Target, the hydrogenase assembly chaperone HypC/HupF: MCLAVPARVIEVNGDIAIVEFGGAKRKVNITLIDTPNIGDYVLVHVGYAIQRMDPDEAHETLRVWEEILKQ

Starting binder, an 85-residue minibinder: SLEKKRLILKMAKLQAKLAAKVIKATKGLEPMEKDLKKFYNVLKKFIKDPENEENTNKLIEEYEDFRDFMGKAADKMIELLKKNQ

Co-folded model of the target and the binder:
């Protein structure tokens, strides 16, 4: 399970959200935070959303990951 | 190859920053906190001396352990770290 990775929420279903990181979709448990909205960014650790992230902070990290994936 | 080394180092620094935030947010949640502190310490050692082969090897081990969620991202990081040894 991924450590401290920003991901974008694309679906919310009760206690579970589907998030996207690097083009991959994963189920994460959202019971540790207030229910996020679709399009929100969350910080994921061990299959849990730990907190919401500011979009600008999330984009900074994700842009570097995009460059890494293009290598 | 210098551009790839800079990119790897930039990612390690960003991950260390995010790991520190999660460590603070998960204080007292012992299973989550322990694994993240391990990763954070490995990141810090790599950032301090990225040319050190042992530091690179330990960072590779961390990405191998957490491949499930990170998928292609972890595989690419492992590839780049090995190429720049």
């Amino acid at each position: 399970m991924c450590l401290a990775v920003p991901a974008r929420v694309i679906e919310v279903n009760g206690d579970i959200a589907i998030v996207e990181f690097g083009g991959a979709k994963r189920k994460v448990n959202i019971t540790l935070i207030d229910t996020p909205n679709i399009g929100d960014y969350v910080l994921v650790h061990v299959g849990y959303a730990i907190q919401r992230m500011d979009p600008d902070e999330a984009h900074e990290t994700l842009r570097v990951w995009e460059e890494i994936l293009k290598q | 190859s210098l551009e790839k080394k800079r990119l790897i180092l930039k990612m390690a620094k960003l991950q260390a920053k995010l790991a520190a935030k999660v460590i603070k947010a998960t204080k007292g949640l012992e299973p989550m906190e322990k694994d993240l502190k391990k990763f954070y310490n490995v990141l810090k050692k790599f950032i301090k001396d990225p040319e050190n082969e042992e530091n690179t090897n330990k960072l590779i081990e961390e990405y191998e352990d957490f491949r499930d969620f990170m998928g292609k991202a972890a595989d690419k990081m492992i590839e780049l770290l090995k190429k720049n040894q």

The site spans the target's N-terminal loop (M1 to A4), strand residues including V5, F21, L43 and H45, and a C-terminal helix bearing V64, W65 and I68. Nothing here was measured: structures and binding effects alike are computed. Each mutant is built on and compared with the baseline, the best design so far.

## Mutant 1

Binder K4 (helix 1) and K72 (helix 4) only graze target Q71 and L69, respectively. True or false: K4E+K72T changes predicted binding very little?

Result: False; predicted binding improves, and both substitutions are kept. The new side chains graze the same partners, so contacts do not explain the gain, and neither can be credited alone.

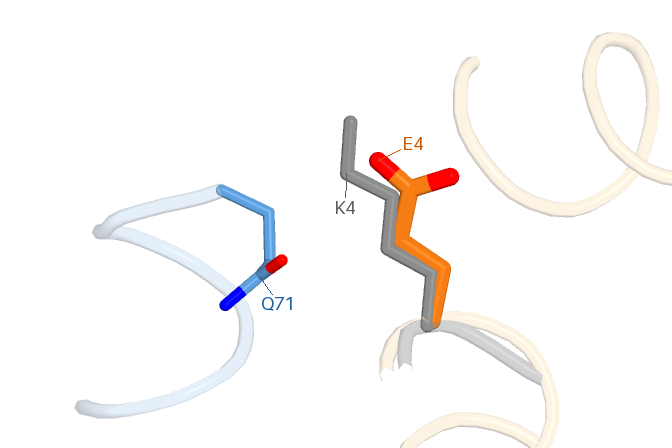
K4E near target Q71, with the old side chain gray, the new one orange and the target blue. Here and below, any dashes link polar atoms that lie close in one sampled model; some don't hold up in repeat predictions, and the text doesn't count them.

## Mutant 2

Binder F66, in helix 3, lies against target M1, C2 and L3. Will F66S let the binder engage the target more strongly?

Result: Yes, binding is predicted to strengthen, and F66S joins the baseline. Serine still meets target C2 and L3, while binder Q15 gains a hydrogen bond to the target's L3 backbone. The bulky ring may have been crowding this loop.

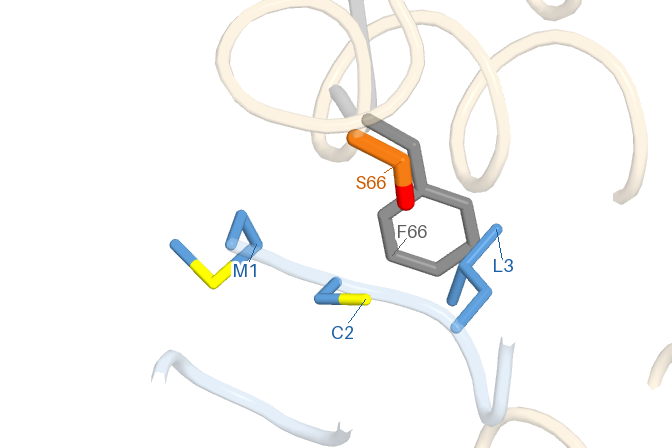
F66S beside target M1, C2 and L3.

## Mutant 3

Binder K38, in helix 2, has no lasting contact with the target. Where does K38E stand relative to the baseline?

Result: Level in predicted binding, so it is not kept. Glutamate also finds no steady partner, which probably explains why reversing the charge matters little.

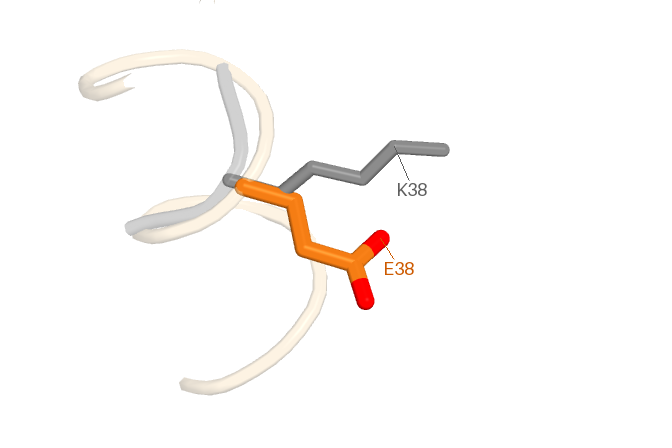
K38E, with no target residue near enough to draw.

## Mutant 4

Binder E62 (helix 3) touches target L3, and binder A73 (helix 4) meets target F21 and W65. How does E62V+A73H affect affinity?

Result: Predicted affinity increases, and both are carried forward. Valine adds target M1, while histidine adds target G22 and L69. A nonpolar side chain plausibly suits methionine and leucine better than a carboxylate does, and histidine may fill space that alanine leaves empty. Their contributions cannot be separated.

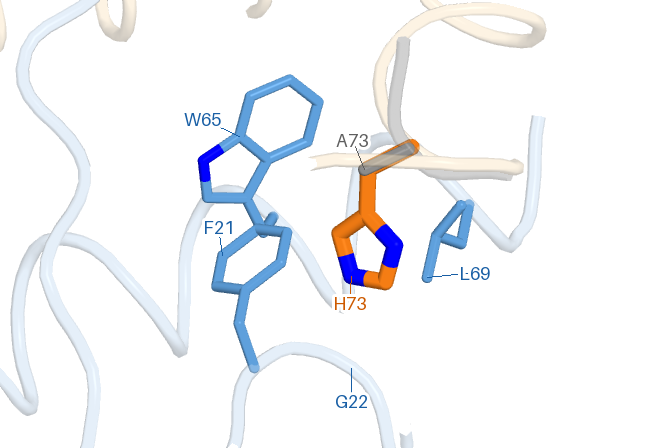
A73H among target F21, G22, W65 and L69.

## Mutant 5

Binder F39, in helix 2, rests on target L3. Should F39S be a priority when choosing binders to make?

Result: Yes; modelled binding rises, and F39S enters the baseline. Serine touches target M1 and hydrogen-bonds to the backbone of target C2, while binder helix 1 gains contacts with target A4, P6 and E57. A small hydroxyl-bearing residue probably suits the loop's exposed backbone better than a ring.

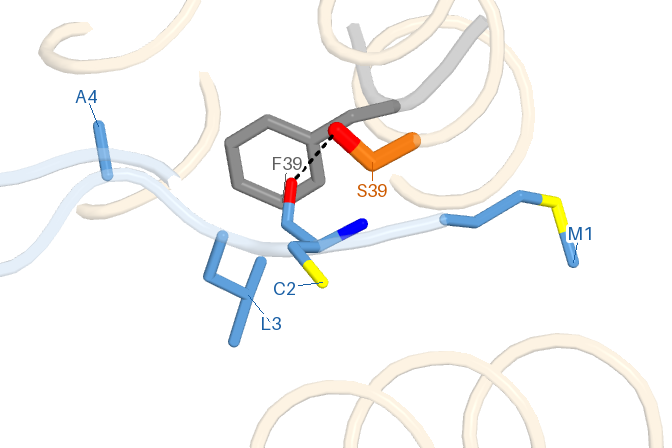
F39S beside target M1, C2, L3 and A4.

## Mutant 6

Binder L14, in helix 1, sits against target E60 and V64. True or false: L14V makes little difference to predicted binding?

Result: True, and the baseline stays. The shorter valine touches target T61 instead, and a few neighbouring contacts lapse. The exact packing here appears to have some latitude.

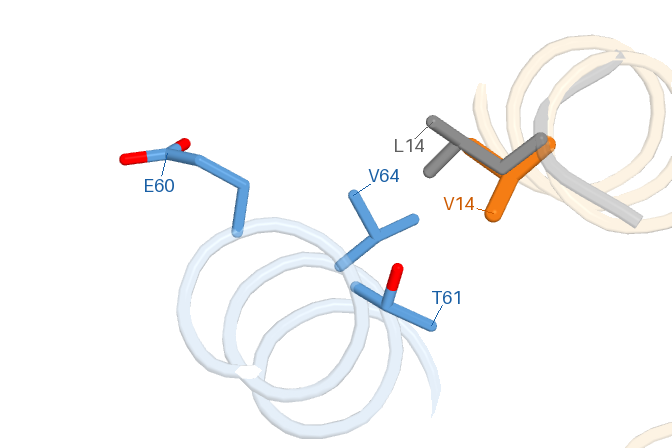
L14V facing target E60, T61 and V64.

## Mutant 7

In the current baseline, binder K38 reaches target M1. Will K38E strengthen binding in this setting?

Result: No, predicted binding is about as strong, and lysine stays. Glutamate also lies against target M1, suggesting that this contact does not depend on charge.

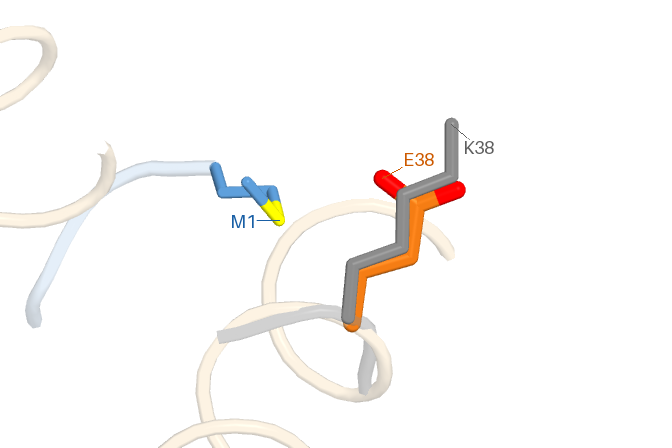
K38E next to target M1.

## Mutant 8

In helix 1, binder M11 nestles among target T61, V64, W65 and I68, while binder A25 brushes target I50. Where does M11Y+A25V stand against the baseline?

Result: Far behind in predicted binding, so it is discarded. Tyrosine hydrogen-bonds to target W65 but loses target T61, and valine meets target Q51. Binder Y63 also loses target W65. A rigid ring may fit poorly where flexible methionine sat, though valine could share the blame.

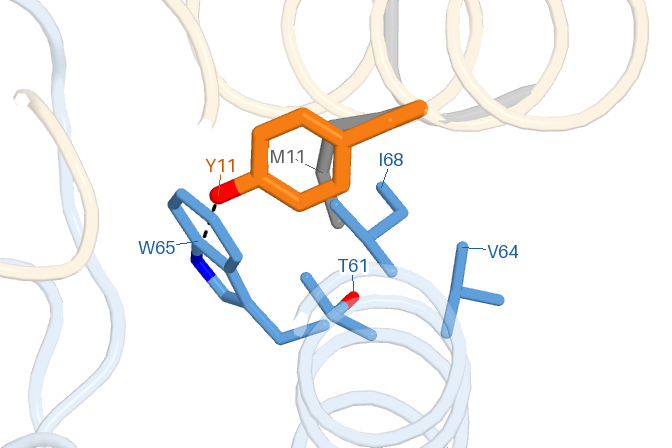
M11Y among target T61, V64, W65 and I68.

## Mutant 9

Binder L7 (helix 1) contacts target E67, I68 and Q71; binder M70 (helix 3) contacts target V5, F21 and W65. Does L7I+M70Y deserve priority?

Result: No; computed binding falls, and the baseline holds. Both positions retain their partners. Isoleucine adds target V64, while tyrosine adds target L3 and a hydrogen bond to the target's A4 backbone. However, binder M11, L14 and Q15 lose contacts, so either substitution may be nudging helix 1 out of place.

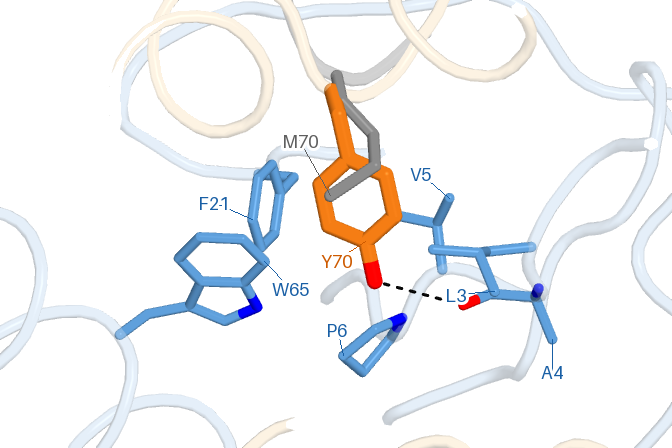
M70Y with target L3, A4, V5, P6, F21 and W65.

## Mutant 10

In helix 3, binder E61 skims target M1, and the backbone of binder D68 hydrogen-bonds to target R26. What does E61R+D68N do to affinity?

Result: Nothing discernible in the prediction, so neither is kept. Arginine remains peripheral, and asparagine preserves the bond, as expected when the backbone supplies it.

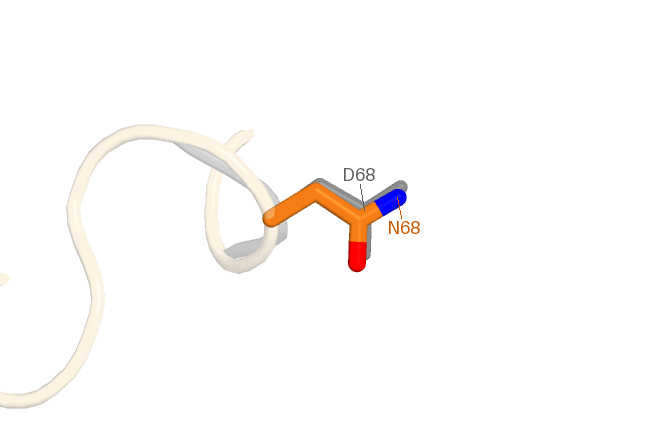
D68N, with no target residue close enough to show.

## Mutant 11

Binder D35 (helix 2) hydrogen-bonds to target H45 and the backbone of target M1 and C2. Binder K76 (helix 4) lies along target I68, L69 and Q71, hydrogen-bonding to the last one's backbone. True or false: D35F+K76M leaves predicted binding nearly unchanged?

Result: False; predicted binding deteriorates sharply, and the pair is dropped. Those hydrogen bonds vanish. Phenylalanine only grazes its target neighbours, and methionine retains just target L69. Losing polar anchors is the likely cause, though each one's share is unknown.

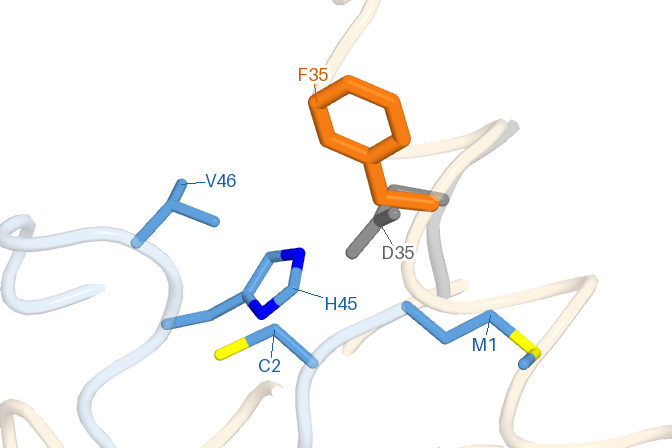
D35F near target M1, C2, H45 and V46.

## Mutant 12

Binder M32 (helix 2) covers target L32, H45, V46 and Y48, while binder M70 meets target V5, F21 and W65. Will M32Q+M70L grip the target more firmly?

Result: No, about as firmly in the model, and the baseline is unchanged. Glutamine retains only target H45, whereas leucine keeps methionine's partners. Leucine seems an adequate nonpolar stand-in, and the packing lost at binder position 32 may matter little.

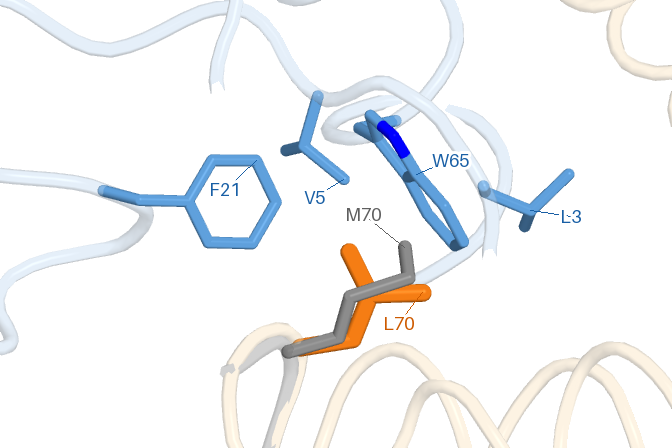
M70L with target L3, V5, F21 and W65.

## Mutant 13

Binder L14 touches target E60 and V64, and binder L80 (helix 4) touches target Q71. How does L14Y+L80Y compare with the baseline?

Result: It falls behind in predicted binding and is set aside. Binder Y14 keeps the same partners, and binder Y80 adds packing on target I68 and a hydrogen bond to its backbone. Yet binder E4 and K76 lose packing at the target's C-terminus, perhaps displaced by the added bulk. Either tyrosine could be responsible.

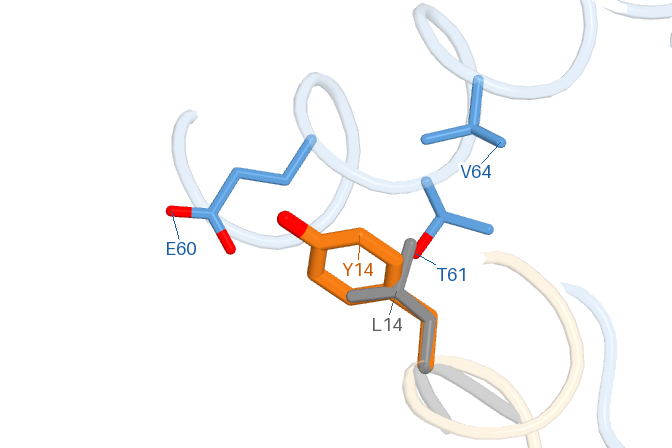
L14Y facing target E60, T61 and V64.

## Mutant 14

Binder L36 (helix 2) touches target H45. Binder F69 (helix 3) spreads over target V5, A7, V19, F21, R26 and V44. What is the effect of L36F+F69A on affinity?

Result: Predicted affinity shows no clear change, so neither is adopted. Alanine keeps only the backbone hydrogen bond to target R26, while the new phenylalanine reaches target L3, A4, H45 and I50. A gain at one position may offset a loss at the other.

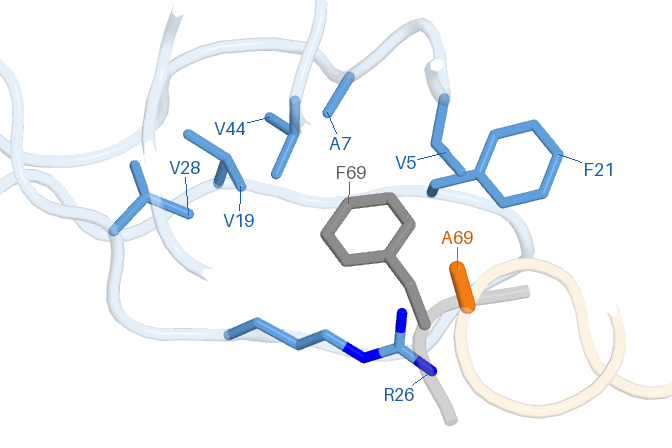
F69A opposite target V5, A7, V19, F21, R26, V28 and V44.

## Mutant 15

Binder K10 (helix 1) leans on target V64. Binder D65 (helix 3) touches target M1 and hydrogen-bonds to its backbone. Is K10L+D65E worth prioritizing?

Result: Not particularly; predicted binding is unchanged, and the baseline remains. These contacts all survive, probably because leucine stands in for lysine's hydrocarbon stem and glutamate preserves the carboxylate.

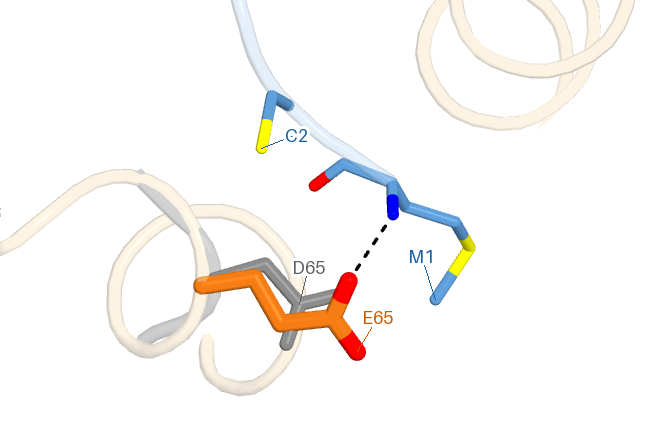
D65E beside target M1 and C2.

## Mutant 16

Binder V22 (helix 1) sits against target A4, L43 and I50, while binder T72 has no steady target partner. True or false: V22G+T72K hardly alters predicted binding?

Result: False; predicted binding improves, and this becomes the baseline. Glycine only brushes target L43 and I50, and the restored lysine skims target G22 and L69. Binder L18, A25 and V42 gain contacts with target T61, Q51 and M1, respectively. Removing valine may let the binder settle closer, although lysine could also contribute.

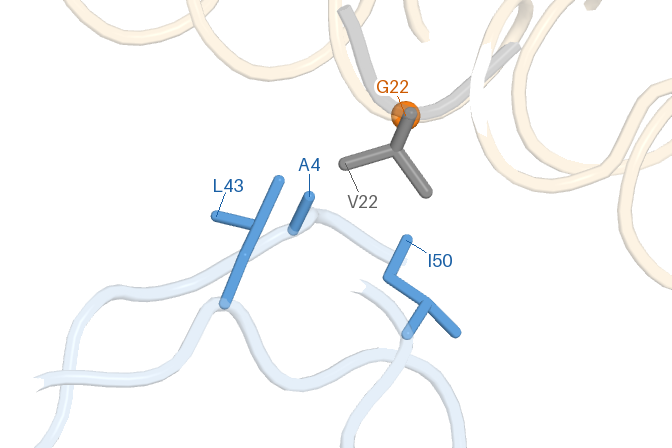
V22G near target A4, L43 and I50.

## The final design

Mutant 16 is the best overall, with predicted binding far better than at the start. It carries K4E+V22G+F39S+E62V+F66S+A73H, with position 72 back to lysine.

Final sequence: SLEEKRLILKMAKLQAKLAAKGIKATKGLEPMEKDLKKSYNVLKKFIKDPENEENTNKLIEVYEDSRDFMGKHADKMIELLKKNQ

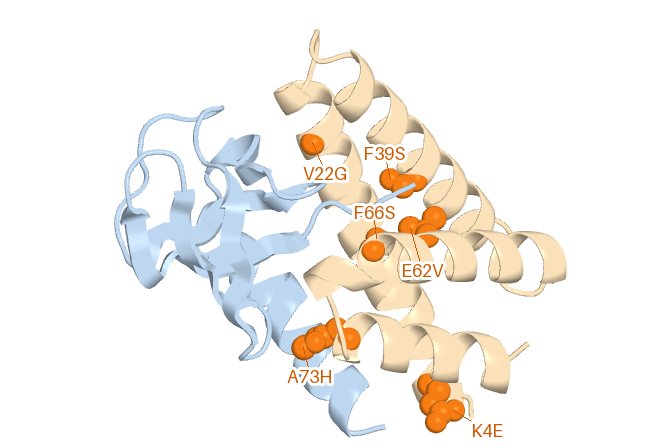
The final complex, with the target pale blue, the binder pale orange and side chains that differ from the start as orange spheres.

## What does this target want from a binder?

Around the target's N-terminal loop, the predictions favor room and hydrogen bonds. Serine beats phenylalanine at binder positions 39 and 66, the only gains traced to single substitutions. Binder D35 and D65 also bond to that loop's backbone, while binder V62 offers nonpolar contact.

Along the target's helix and strands, the favored design uses nonaromatic, nonpolar side chains at binder L7, M11, L14, L18 and M70. Binder F69 and H73 cover target F21, binder K21 forms a salt bridge with target E57, and binder K76 bonds to the target's C-terminal residue. Histidine at binder position 73 and glycine at 22 are favored, though each is tested only in a pair.

The predictions argue against replacing binder D35 and K76 together with nonpolar residues. They also suggest caution with tyrosine at binder positions 11, 14, 70 and 80: every pair that introduces it fares worse despite a new hydrogen bond. Reversing the charge at binder position 38 or 61 brings no evident benefit.